Client: My target is a BolA family protein from Halobacteria. Where on it is my 94-residue minibinder meant to sit?

Target sequence: MDSAEVEAQIESEIPDATATVSLPRTPDENHEDSHFAAVIVSPAFENKSLVEQHELVYDALGDAMTTEIHALEMKTYTPDEYDQTASVE

Starting binder: SRKARLMRKLQDAKNQLAELQTIKDKLVKQTPASNTKKLKRLRFVGNMLKSFKASVADLMADPDNIKEIADTIPAIQELIKELSAILDKLAAQN

Structure prediction before any mutation:
């Protein structure tokens, strides 16, 4: 499964989501082919705890989290939170 | 110094995530294979611990990225609090 397929599955399963998926900045050279980093923005995260937000993403990926994705580092945002991050940058 | 305080908070988070990992592993060993709902919940906790352990390591590897570290620490602290509460509830299930 590649980054574009991970993006598409997140965006198809979580309404109004924008997912940007890449390989992480590698802290070492450990040969982990399926280690992804994701930034996901969706209004579906509103009024949810951080754990609940991450659970939505794991549920969206379903069996892929067990079989095809070795690790997923993620940052989840509501649109308001993401706009605040973008305006600072 | 702000940098030193932030690095101490990252080290504390790293230690807390390791403690939660130990608790999760113990609960997995104590949970019968027939209790699939509890085991799925423990696996979810394990996945989050793995993800945030990697995030803390990345932040510690770039200690001059002060803004990113400061912005991310509150989310990590909240996650640790929530995962600890989930593990406490799971531990209370005999």
């Amino acid at each position: 499964m590649d980054s574009a397929e991970v993006e598409a599955q997140i965006e198809s399963e979580i309404p109004d989501a924008t997912a940007t998926v890449s390989l992480p900045r590698t802290p070492d050279e450990n040969h982990e082919d399926s280690h992804f980093a994701a930034v996901i923005v969706s209004p579906a995260f509103e009024n949810k705890s951080l754990v609940e937000q991450h659970e939505l993403v794991y549920d969206a990926l379903g069996d892929a989290m067990t079989t095809e994705i070795h690790a997923l580092e993620m940052k989840t945002y509501t649109p308001d939170e993401y706009d605040q991050t973008a305006s600072v940058e | 110094s702000r940098k030193a305080r932030l690095m101490r908070k990252l080290q504390d988070a790293k230690n807390q995530l390791a403690e939660l990992q130990t608790i999760k592993d113990k609960l997995v060993k104590q949970t019968p294979a027939s209790n699939t709902k509890k085991l799925k919940r423990l696996r979810f906790v394990g996945n989050m611990l793995k993800s945030f352990k990697a995030s803390v390591a990345d932040l510690m590897a770039d200690p001059d990225n002060i803004k990113e570290i400061a912005d991310t620490i509150p989310a990590i602290q909240e996650l640790i609090k929530e995962l600890s509460a989930i593990l406490d509830k799971l531990a209370a299930q005999n």

Consultant: The binder's second and third helices lie against a helical stretch of the target, including V51, H54 and Y58, and a neighboring strand carrying L72 and E73. All structures and binding effects here are computed, and none has been checked by experiment. Each candidate is made from, and compared with, the best design so far, called the reference.

Client: Would ordering E82W be expected to give me a better binder?

Consultant: No, a worse one is predicted. On binder helix 3, E82 hydrogen-bonds to target S49 and the V51 backbone, and rests against V51. With tryptophan, no reliable binding arrangement emerges, perhaps because the ring is too bulky.

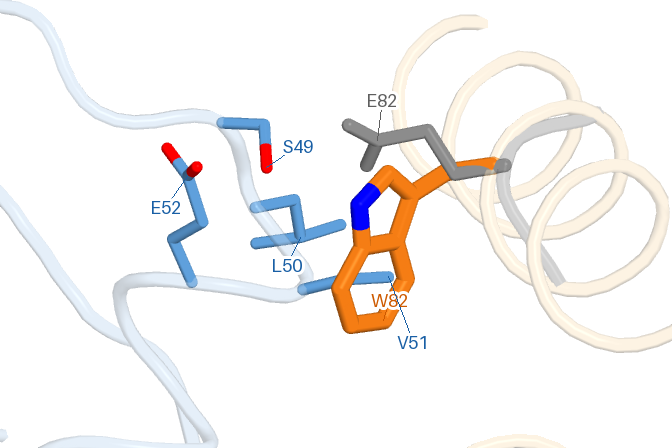
E82W overlaid on the reference pose near target S49, V51 and E52, with the old side chain gray, the new one orange and target residues blue. The close-ups each come from a single predicted structure, whose polar contacts are dashed; the text follows the consensus of the predictions, so the two can differ.

Client: True or false: A75G would boost predicted affinity.

Consultant: False; modeled affinity stays about level. Alanine and glycine at this helix 3 position both only graze target L50. The binder shifts and its R43 gains a hydrogen bond to the target's M65 backbone, without net benefit.

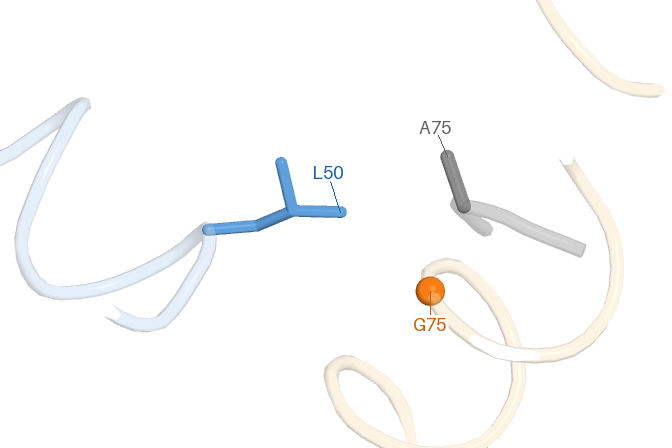
A75G beside target L50.

Client: Would D58S be predicted to bind weaker than the reference, or stronger?

Consultant: Probably neither; they come out roughly equal. Binder D58, on helix 2, sits near target E73, another negative charge. Serine removes that pairing and hardly reaches E73, suggesting the repulsion costs little.

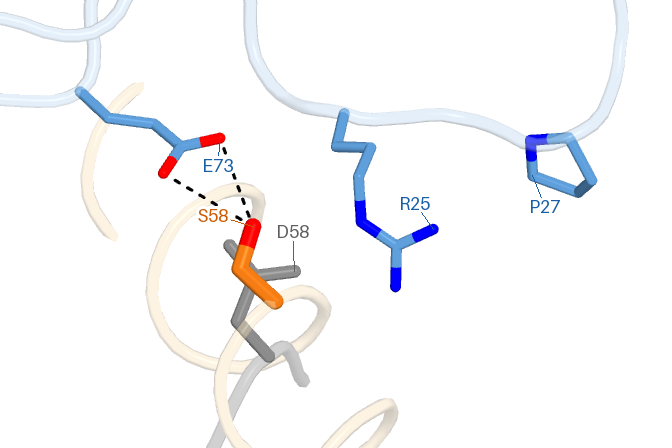
D58S with target R25, P27 and E73.

Client: After E82S, how well is the design expected to bind?

Consultant: About as well as before, by prediction. Serine gives up the hydrogen bonds to target S49 and V51, while binder D58 gains one to target T26. Either that compensates, or glutamate's bonds contribute little.

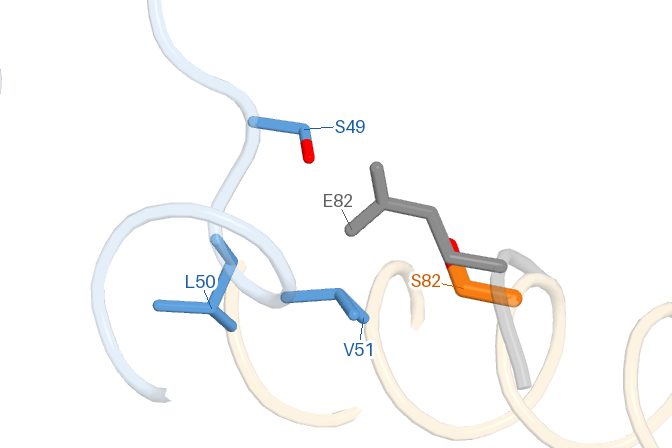
E82S near target S49, L50 and V51.

Client: Does L83T reduce modeled affinity?

Consultant: Yes, it is predicted to fall. Binder L83, on helix 3, leans against target V51, and the threonine candidate cannot be placed with confidence. A shorter, more polar side chain plausibly covers that hydrophobic spot poorly.

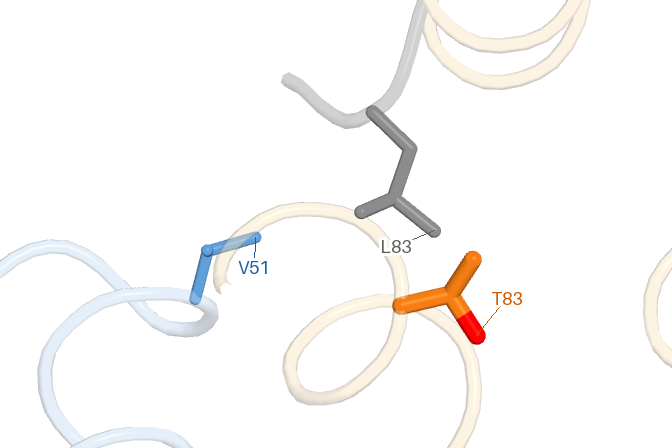
L83T overlaid on the reference pose beside target V51.

Client: Should I expect a better binder if I order M48W?

Consultant: No, the prediction is a worse one. On helix 2, M48 nestles among target V51, H54 and Y58. Tryptophan leaves the binding mode uncertain; its rigid rings may not fit where flexible methionine does.

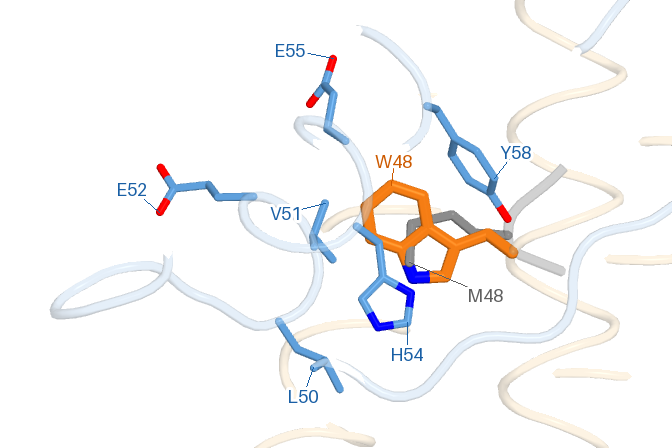
M48W among target V51, H54 and Y58.

Client: True or false: F44V would raise computed affinity.

Consultant: False; it is expected to hold roughly steady. F44, on binder helix 2, contacts target V51, E55 and Y58. Valine keeps E55 and Y58, so the ring's reach to V51 appears dispensable.

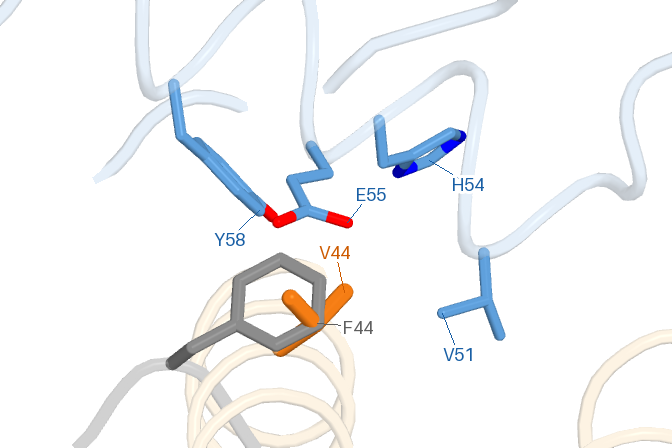
F44V facing target V51, E55 and Y58.

Client: Would the modeled L79F candidate bind weaker or stronger?

Consultant: Probably neither; predicted binding is similar. On helix 3, leucine only brushes target L50, whereas phenylalanine presses against L50 and V51. Binder K50 also settles against target H70, yet the added contact brings no clear gain.

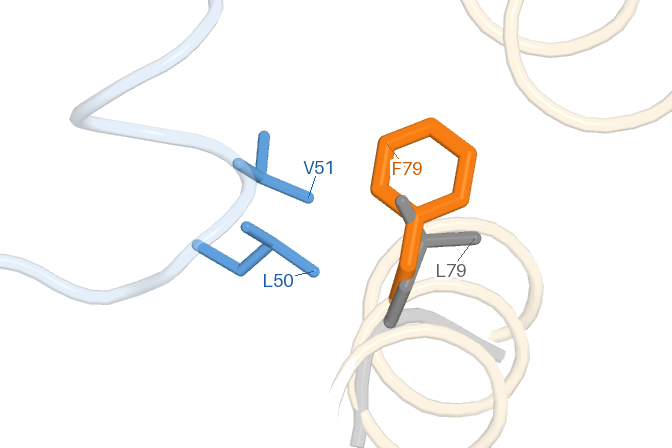
L79F next to target L50 and V51.

Client: After M48F, how does predicted binding look?

Consultant: Probably poorer than before. Methionine's fit against target V51, H54 and Y58 gives way to a complex with no dependable pose. Both aromatic replacements fare worse, which suggests limited room for rings.

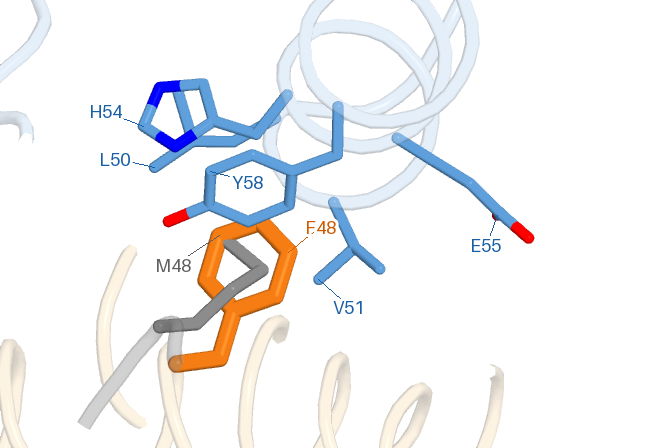
M48F with target V51, H54 and Y58.

Client: Does N47F lower the expected affinity?

Consultant: No, predicted affinity rises greatly, and this candidate becomes the reference. On helix 2, asparagine touches only target Y58. Phenylalanine keeps that contact and reaches M65, I69, A71 and L72, apparently filling a largely hydrophobic pocket between the target's helix and strand. Elsewhere, binder K50 meets target H70 and binder D58 hydrogen-bonds to target T26, while binder M48 loses target V51 and Y58.

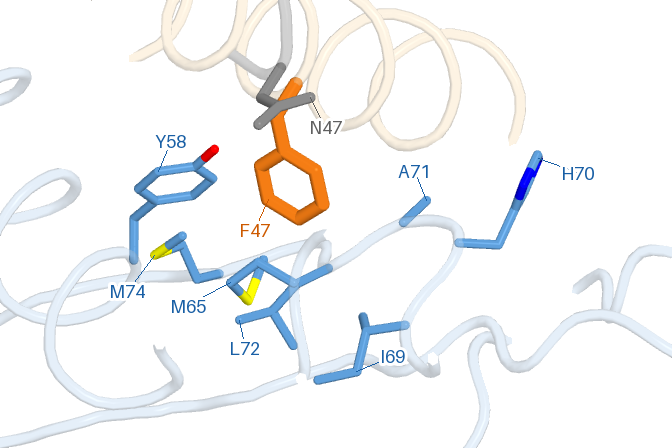
N47F among target Y58, M65, I69, A71 and L72.

Client: Would adding D58R to my order improve predicted binding?

Consultant: No, expect an equivalent binder. Arginine trades a hydrogen bond to target T26 for contact with target R25 and a salt bridge to E73, while binder A54 loses touch with E73. As with serine, charge here seems to matter little.

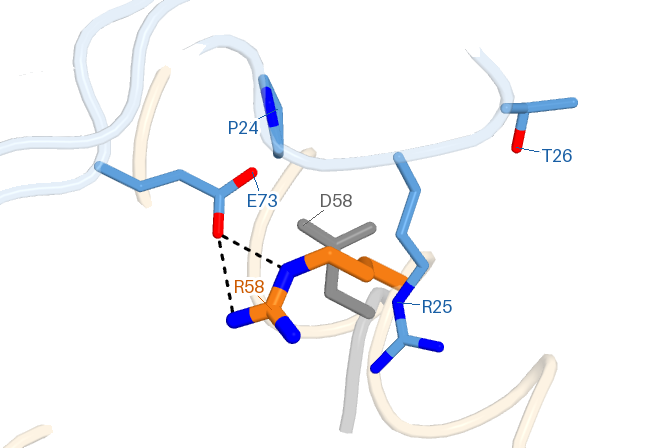
D58R near target R25, T26 and E73.

Client: True or false: F47L would increase modeled affinity.

Consultant: False; predicted affinity goes down. Leucine retains target Y58 and M65 and adds a backbone hydrogen bond to Y58, but misses I69, A71 and L72. Binder M48 regains target V51 and Y58, while binder L83 loses V51. Hydrophobicity alone seems insufficient without the ring's reach.

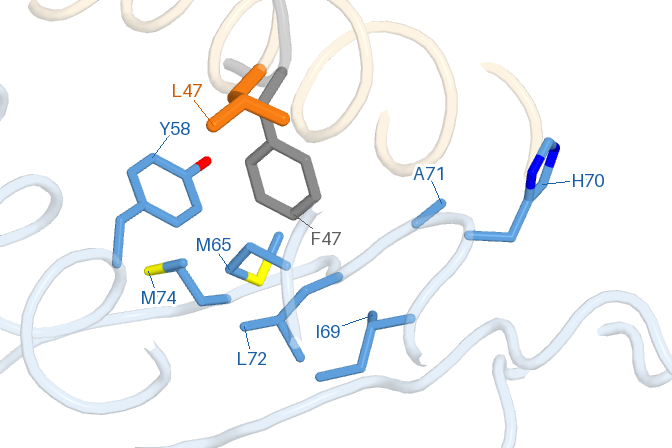
F47L with target Y58, M65, I69, A71 and L72.

Client: Is E78Q predicted to bind weaker than the reference, or stronger?

Consultant: Stronger, most likely, and the mutation joins N47F in the reference. Both side chains lie against target L50 from helix 3, so the contacts don't explain the predicted gain. Possibly a neutral amide suits that hydrophobic neighbor better than a charge.

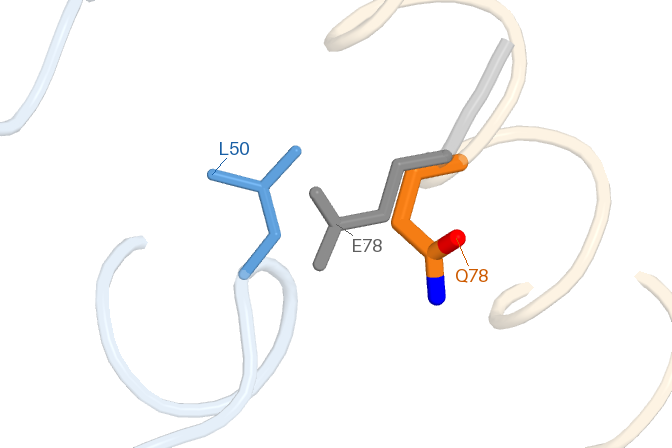
E78Q beside target L50.

Client: After F52I, how well should the design bind?

Consultant: Better than before, by prediction, so this mutation is kept too. On helix 2, F52 touches target H54, whereas isoleucine has no lasting target contact. Binder E82 gains a hydrogen bond to the target's L50 backbone, and binder K50 stops resting on target H70. Removing the ring may let the helices seat better, though the cause is unclear.

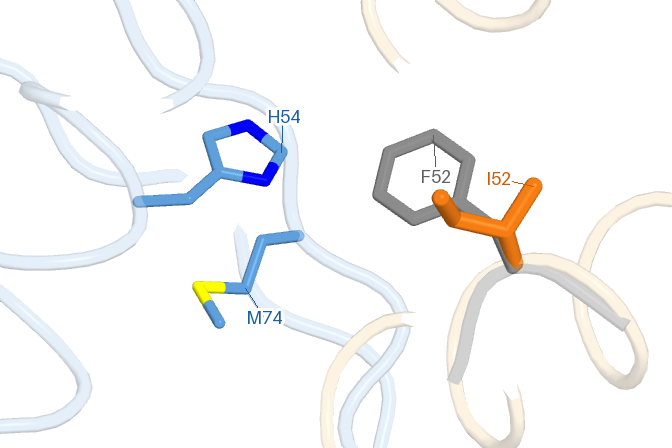
F52I near target H54 and M74.

Client: Does A54P reduce computed affinity?

Consultant: Yes, a steep drop is predicted. Binder A54 sits against target H35 and E73; proline keeps only H35. Binder F47 exchanges target T66 and I69 for A71, and new hydrogen bonds from binder K50 and S55 to the target do not make up the loss. Proline lacks a backbone amide hydrogen and probably distorts helix 2.

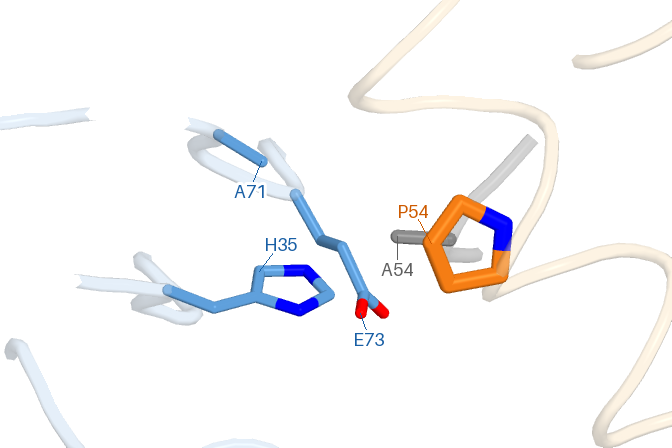
A54P facing target H35, A71 and E73.

Client: Would ordering S51R get me a better predicted binder?

Consultant: No, a far worse one is expected. On helix 2, S51 fits against target L72 and hydrogen-bonds to its backbone. Arginine keeps the bond but lies against target M74 instead. Binder F47 loses target I69 and L72, and binder A54 loses target E73, although binder E82 gains contact with target L50. The long side chain may wedge the helix away from the strand.

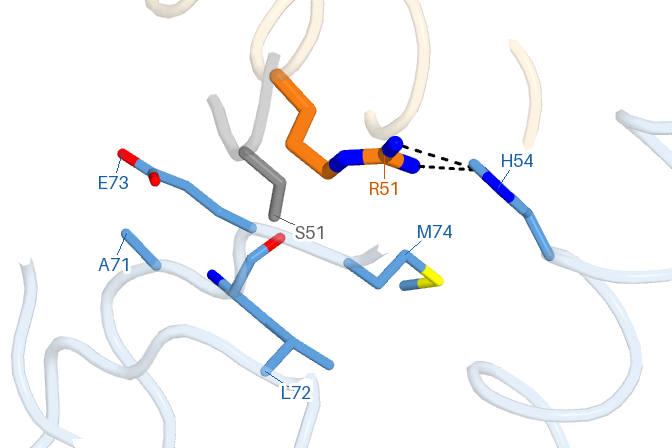
S51R with target L72, E73 and M74.

Client: Which design comes out best overall?

Consultant: The one carrying N47F, E78Q and F52I. It is predicted to bind far better than the start, with a confidently modeled interface.

Final binder: SRKARLMRKLQDAKNQLAELQTIKDKLVKQTPASNTKKLKRLRFVGFMLKSIKASVADLMADPDNIKEIADTIPAIQQLIKELSAILDKLAAQN

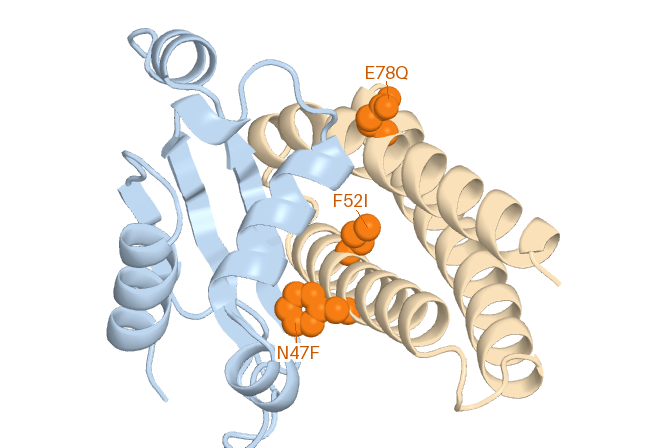
The whole final complex, with the target pale blue, the binder pale orange and the N47F, F52I and E78Q side chains as orange spheres.

Client: So what does this target want from a binder?

Consultant: Above all, the predictions favor phenylalanine at binder position 47, reaching target Y58, I69 and L72. Along the same helix they favor flexible M48 against target H54, small S51 and A54 beside the target strand, and isoleucine over phenylalanine at 52. On helix 3, they prefer neutral Q78 by target L50 and hydrophobic L83 on target V51. Binder R41, D62 and E68 form modeled salt bridges with target E55, R25 and K75, respectively, though no candidate tests them.

Binder positions 44, 58, 75 and 79 tolerate the mutations tried, and 82 accepts serine. The predictions argue against aromatic rings at 48, tryptophan at 82, threonine at 83, leucine at 47 and, most strongly, arginine at 51 or proline at 54.